# Substitutions in an antibody Fv directed at an HMA domain

An arginine lying between two cysteines, near the start of a helix, was the most distinctive residue of the site studied here. The target was an HMA domain-containing protein from Actinomycetota, and the site ran along that helix and onto a neighbouring loop and strand.

Target sequence, possibly one domain of the protein: MAVLQETIRVTGMRCERCVGRLAVALRGHEGLESATANLIGDVTLAWDEERTSREALLAALARAVFREASGASLVRE

Starting Fv sequences: VH: EVQLVQSGAEVKKPGSSVKVSCKASGGTFRDDAISWVRQAPGQGLEWMGGILLILDTTNYAQKFQGRVTITADESTSTAYMELSSLRSEDTAVYYCARVEPDPGFYILSWGQGTLVTVSS VL: NFMLTQPHSVSESPGKTVTISCTRSSGSITSNDVYWYQQRPGSAPTTVIYRGDKRASGVPDRFSGSIDSSSNSASLTISGLKTEDEADYYCQSDTDNSSHLVFGGGTKLTVL

All structures were predicted, and the binding outcomes were computed from them rather than measured. Binder residues are marked HC (heavy chain) or LC (light chain) and numbered sequentially along each chain; unmarked residues belong to the target. Each design was made from, and compared with, the best one so far, called the template.

## 1. HC Pro101 to Gly

Carrying HC Pro101 to Gly, the binder was predicted to attach less firmly. This CDR-H3 proline had rested against Gly20 and Val24, and the variant could not be placed reliably. Glycine removes the ring and frees the backbone, so both packing and loop rigidity may have suffered.

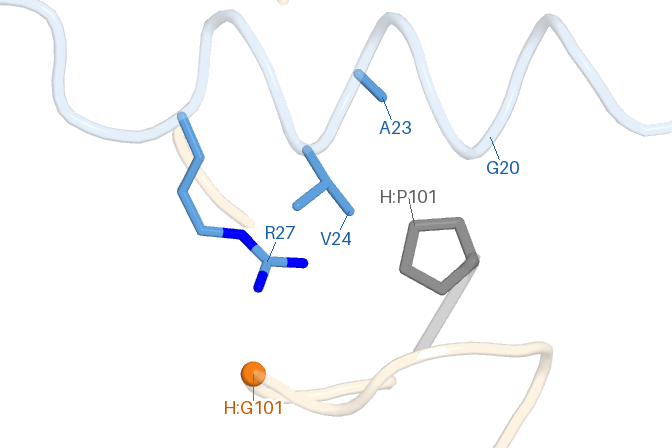
HC Pro101 to Gly, laid onto the template's pose near Gly20 and Val24, with the old side chain gray, the new one orange and target residues blue. Each close-up shows one of several predicted models, with close polar atoms joined by dashes; the text goes by what most predictions agree on, which may be fewer bonds.

## 2. HC Leu55 to Trp

The HC Leu55 to Trp variant seemed, as modelled, to bind less strongly than the template. The CDR-H2 leucine had nestled among Val19, Leu22, Ala23 and Ala35, between helix and strand. No dependable pose emerged for the variant, but an indole was plausibly too bulky for this nonpolar patch.

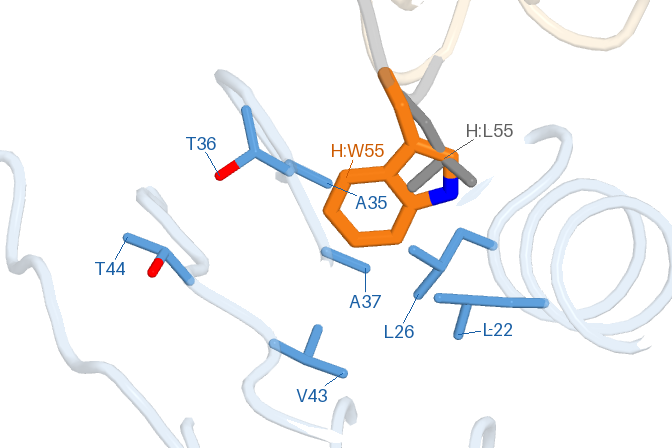
HC Leu55 to Trp, laid onto the template's pose near Leu22, Leu26 and Ala35.

## 3. LC Asp96 to Arg and LC Asn97 to Ser

Together, LC Asp96 to Arg and LC Asn97 to Ser appeared to hurt predicted binding. In CDR-L3, the aspartate had grazed Glu16 and Arg17, while the asparagine lay against Glu16. The variant's position on the target was uncertain. A positive charge near Arg17 may have been unfavourable, although neither substitution was tested alone.

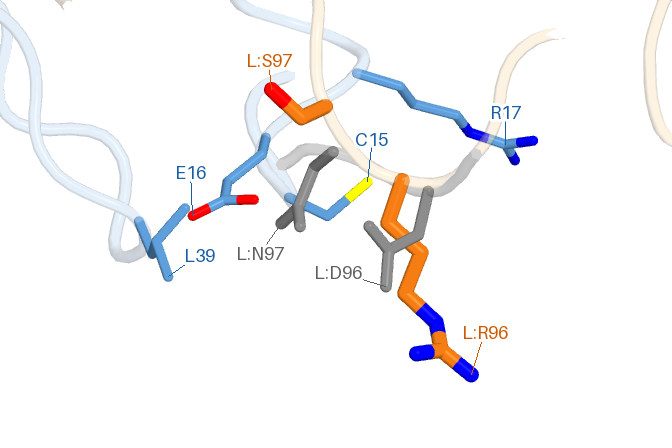
LC Asp96 to Arg and LC Asn97 to Ser, with Cys15, Glu16 and Arg17.

## 4. HC Leu55 to Tyr and HC Glu100 to Asp

HC Leu55 to Tyr with HC Glu100 to Asp left computed affinity lower. The leucine had occupied the patch around Leu22, and the CDR-H3 glutamate had formed a salt bridge with Arg27. No convincing complex was obtained. The aromatic ring may have crowded the patch, the shorter acid may have fallen short of Arg27, or both.

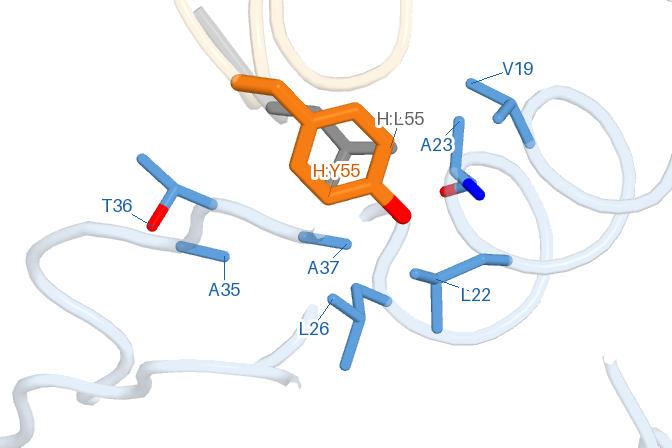
HC Leu55 to Tyr, laid onto the template's pose near Val19, Leu22, Ala23 and Ala35.

## 5. LC Asp94 to Leu

With LC Asp94 to Leu, the binder was expected to hold the target less firmly. The CDR-L3 aspartate had made a salt bridge with Arg17, which leucine cannot form. Loss of that charge pairing was the likely cause, although the variant's own contacts could not be established.

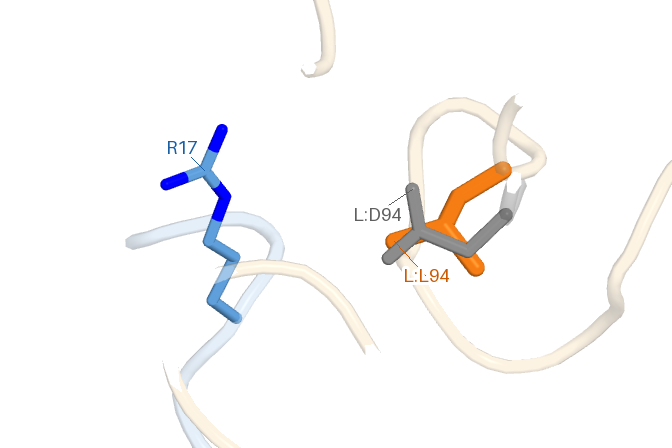
LC Asp94 to Leu, beside Arg17.

## 6. LC Asp33 to Tyr

In the prediction, the LC Asp33 to Tyr variant bound less strongly than the template. This CDR-L1 aspartate had only brushed Arg17, and the variant lacked a reliable pose, so direct contacts explained little. Charges attract at a distance, and the acid may have helped to accommodate the arginine.

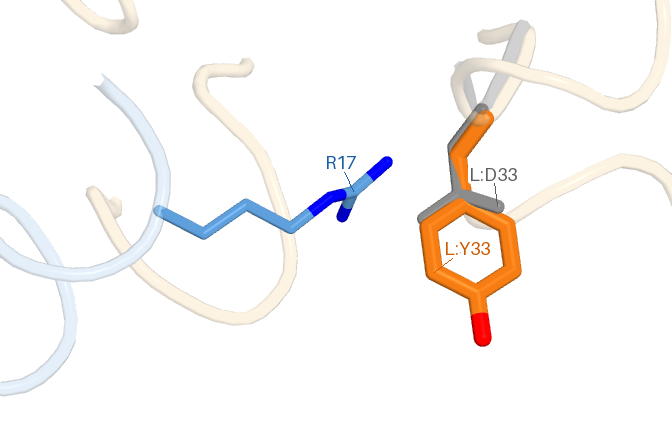
LC Asp33 to Tyr, beside Arg17.

## 7. HC Arg30 to Asn

HC Arg30 to Asn seemed to impair modelled binding. From CDR-H1, the arginine had hydrogen-bonded to the backbone of His29 and Leu32. Asparagine can also donate hydrogen bonds but probably lacked the reach, and the variant was not placed with confidence. The starting design remained the template.

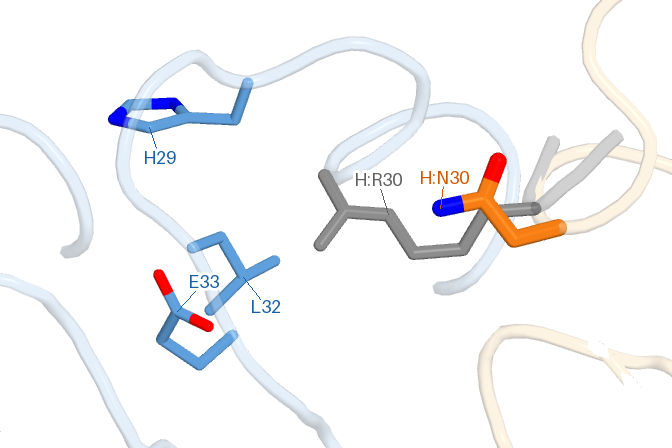
HC Arg30 to Asn, with His29, Leu32 and Glu33.

## 8. HC Asp31 to Tyr and HC Thr57 to Tyr

HC Asp31 to Tyr with HC Thr57 to Tyr left predicted affinity higher. In CDR-H1, HC Tyr31 lay against Arg27 and Gly28, giving up the aspartate's hydrogen bond to the Gly28 backbone. In CDR-H2, where threonine had made no lasting contact, HC Tyr57 hydrogen-bonded to Glu16 and packed against Val19.

Elsewhere, HC Asn59 gained a hydrogen bond to Glu16 and HC Arg30 reached the Glu33 backbone, while HC Ile54 parted from Leu26. The contacts around Glu16 offered a plausible explanation, but this design alone could not apportion credit. Both substitutions were carried forward.

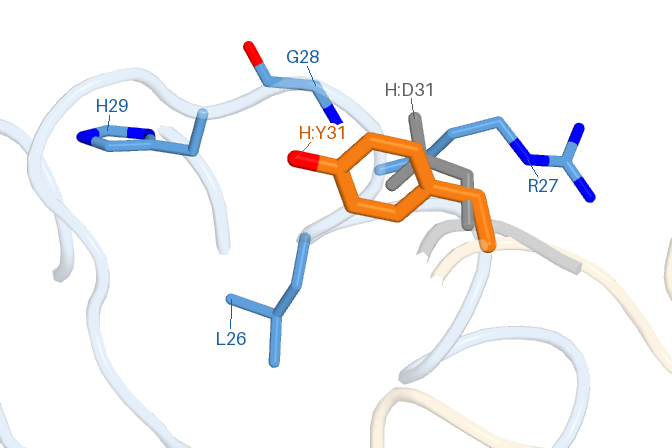
HC Asp31 to Tyr, with Leu26, Arg27, Gly28 and His29.

## 9. HC Tyr57 to Leu

Carrying HC Tyr57 to Leu, the binder was predicted to attach far less firmly. The tyrosine had engaged both Glu16 and Val19, and without it no trustworthy pose was found. Leucine is nonpolar but shorter and has no hydroxyl, which suggested that hydrophobicity alone was insufficient here. The tyrosine was kept.

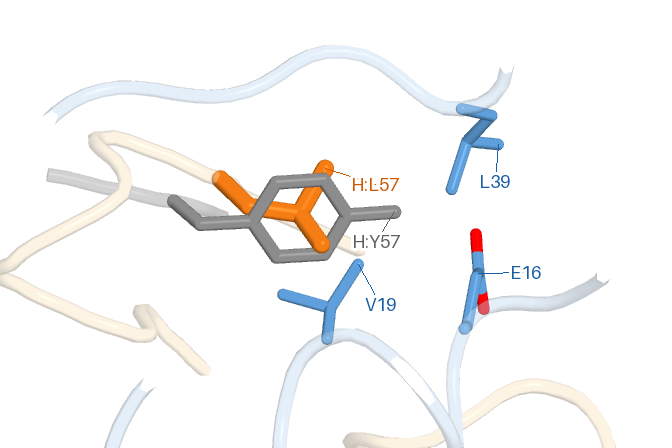
HC Tyr57 to Leu, with Glu16, Val19 and Leu39.

## 10. HC Phe105 to Tyr

The HC Phe105 to Tyr variant appeared, by computation, to bind more strongly than the template. Either CDR-H3 ring lay over Gly20, where the absence of a side chain allows a close approach to the helix. LC Asp96 gained a salt bridge with Arg17, while LC Asn97 lost a main-chain hydrogen bond with Glu16. The added hydroxyl had no evident partner on the target, so the benefit may have been indirect. This design became the template.

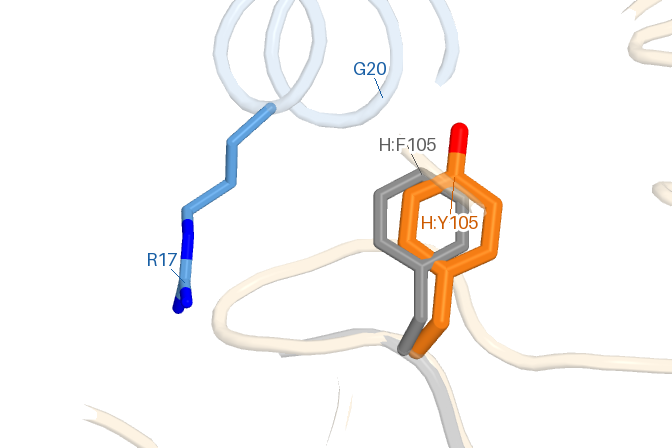
HC Phe105 to Tyr, with Arg17 and Gly20.

## 11. HC Arg30 to Phe

HC Arg30 to Phe appeared to weaken predicted binding. Hydrogen bonds to the backbone of Leu32 and Glu33 gave way to a glancing contact with Glu33. HC Tyr105 also left Gly20, although HC Ile54 regained Leu26. A phenyl ring has no donor for backbone carbonyls, which probably contributed to the decline.

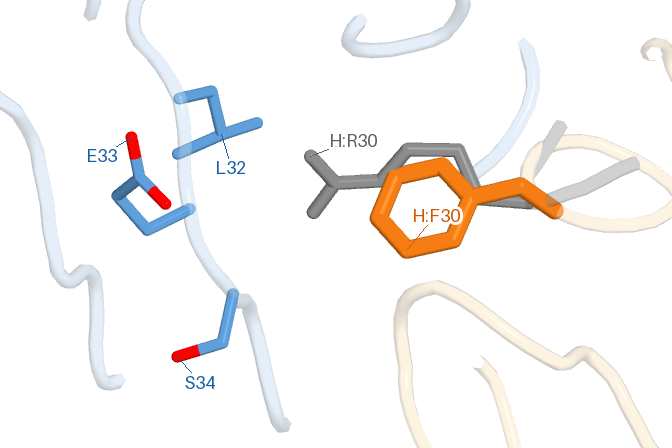
HC Arg30 to Phe, with Leu32, Glu33 and Ser34.

## 12. LC Ser98 to Phe

LC Ser98 to Phe left modelled affinity much lower. The CDR-L3 serine had only skimmed Glu16, and the variant could not be positioned reliably. So faint a contact did not explain so large a loss; the ring may have crowded the interface or distorted the loop.

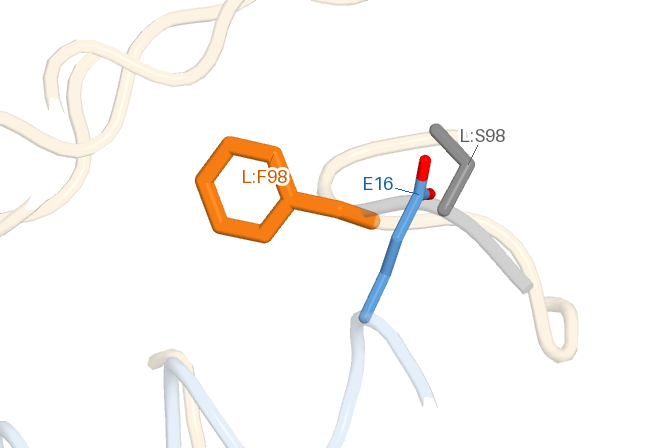
LC Ser98 to Phe, beside Glu16.

## 13. HC Arg30 to Ser

With HC Arg30 to Ser, the binder was expected to attach less firmly. The hydrogen bonds to the Leu32 and Glu33 backbone disappeared, and serine made no persistent contact in their place. HC Ile54 again recovered Leu26 without offsetting the loss. Taken with asparagine and phenylalanine, serine suggested that this position needed both length and hydrogen-bond donors.

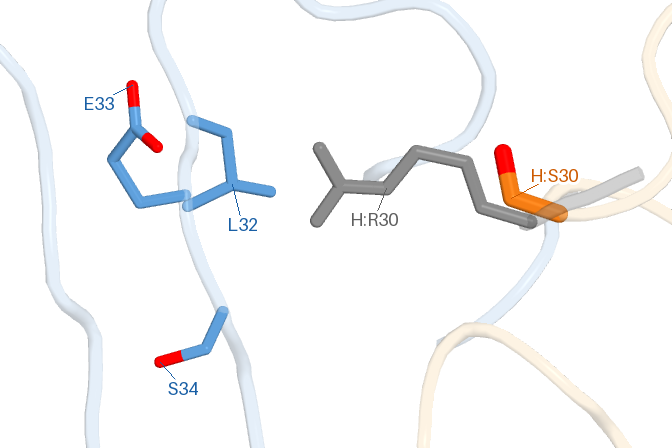
HC Arg30 to Ser, with Leu32, Glu33 and Ser34.

## 14. LC Asn97 to His

The LC Asn97 to His variant was predicted to bind about as strongly as the template. In that template the asparagine only grazed Cys15 and Glu16, and histidine likewise grazed Glu16. Exchanging these lightly engaged polar side chains apparently mattered little, and the substitution was not adopted.

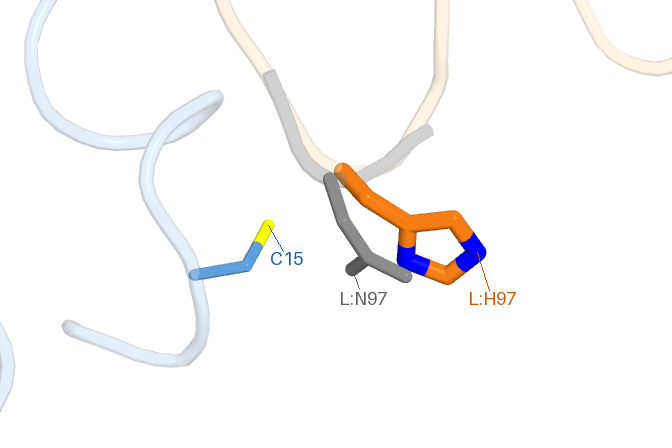
LC Asn97 to His, beside Cys15.

## 15. HC Tyr31 to Asp

HC Tyr31 to Asp, a return to the starting residue, seemed to help computed binding. The tyrosine had rested on Arg27 and Gly28; aspartate stayed against Arg27 and restored the hydrogen bond to the Gly28 backbone. HC Ile54 regained Leu26 and LC Asn97 its main-chain bond with Glu16, while HC Arg30 lost its bond to Glu33 and LC Asp96 its salt bridge with Arg17.

A small acid apparently suited this end of the helix better than a ring, implying that the gain in design 8 had come from HC Tyr57. The reversion was carried forward.

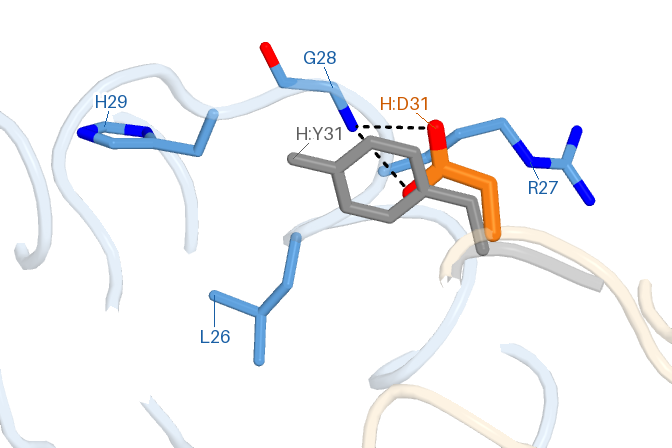
HC Tyr31 to Asp, with Leu26, Arg27, Gly28 and His29.

## 16. HC Gly104 to Thr and LC Ser99 to Lys

HC Gly104 to Thr with LC Ser99 to Lys left predicted affinity lower. In CDR-H3, threonine lost the glycine's faint contact with Arg17. In CDR-L3, serine had hydrogen-bonded to the Glu16 backbone, whereas lysine pressed against Arg17, bringing like charges together. The Arg17 salt bridge passed from LC Asp94 to LC Asp96, and LC Asn97 lost its main-chain bond with Glu16. Repulsion was a plausible cause, but the substitutions were not separated, and neither was kept.

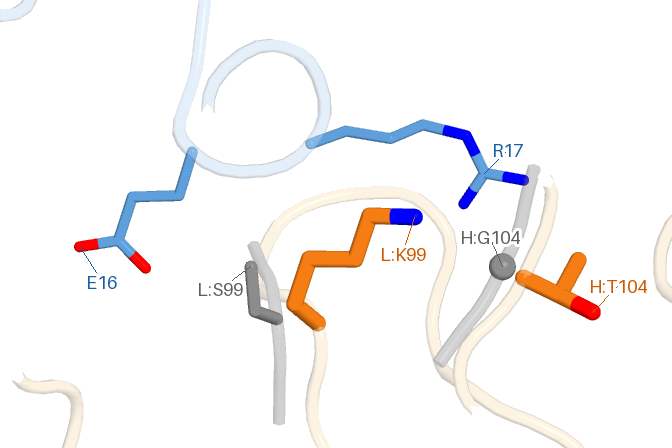
LC Ser99 to Lys and HC Gly104 to Thr, with Glu16 and Arg17.

## 17. HC Ile54 to Ala

Carrying HC Ile54 to Ala, the binder was modelled as attaching far less firmly. The CDR-H2 isoleucine had packed against Ala23 and Leu26, whereas alanine scarcely reached Ala23 and Ala35. A methyl group probably left much of this nonpolar surface uncovered.

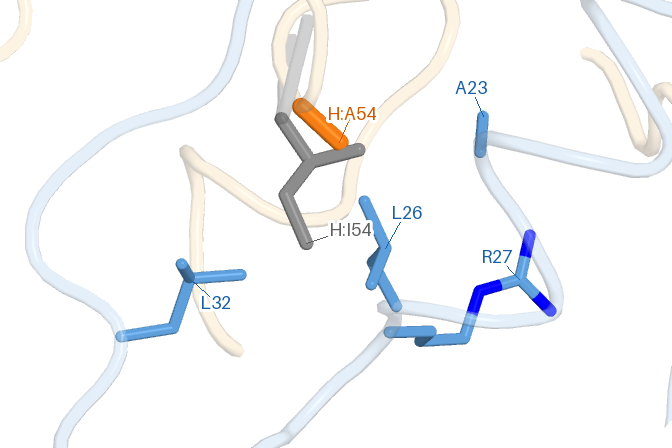
HC Ile54 to Ala, with Ala23, Leu26, Arg27 and Leu32.

## The final design and the target's preferences

Design 15 was the best overall, differing from the start by HC Thr57 to Tyr and HC Phe105 to Tyr. Its predicted binding was far better than that of the starting Fv, and its interface was modelled with moderate confidence.

Final Fv sequences: VH: EVQLVQSGAEVKKPGSSVKVSCKASGGTFRDDAISWVRQAPGQGLEWMGGILLILDYTNYAQKFQGRVTITADESTSTAYMELSSLRSEDTAVYYCARVEPDPGYYILSWGQGTLVTVSS VL: NFMLTQPHSVSESPGKTVTISCTRSSGSITSNDVYWYQQRPGSAPTTVIYRGDKRASGVPDRFSGSIDSSSNSASLTISGLKTEDEADYYCQSDTDNSSHLVFGGGTKLTVL

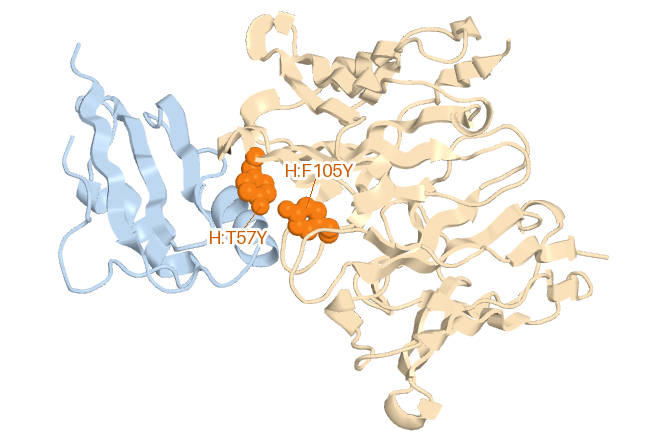
The whole final complex, with the target pale blue, the binder pale orange and the substituted side chains, HC Tyr57 and HC Tyr105, as orange spheres.

Along the helix, the predictions favored branched aliphatic side chains, HC Ile54 and HC Leu55, on the surface formed by Val19, Leu22, Ala23, Leu26 and Ala35, with the rings of HC Pro101 and HC Tyr105 over Gly20. They also favored HC Tyr57, whose ring and hydroxyl could serve Val19 and Glu16 together.

At the ends of the helix, they favored acids facing the target's arginines: LC Asp33 and LC Asp94, both salt-bridged to Arg17 in the final model, and HC Asp31 and HC Glu100 beside Arg27, although the glutamate was never varied alone. HC Arg30 supplied a long donor to the backbone around Leu32.

The changes to avoid, according to the predictions, were trimming HC Ile54 or HC Pro101, replacing HC Arg30 or HC Tyr57 with side chains lacking their reach or donors, and putting aromatic bulk in place of HC Leu55 or LC Ser98. Removing acids near Arg17 was also disfavored, as, on the evidence of paired substitutions only, was adding positive charge there.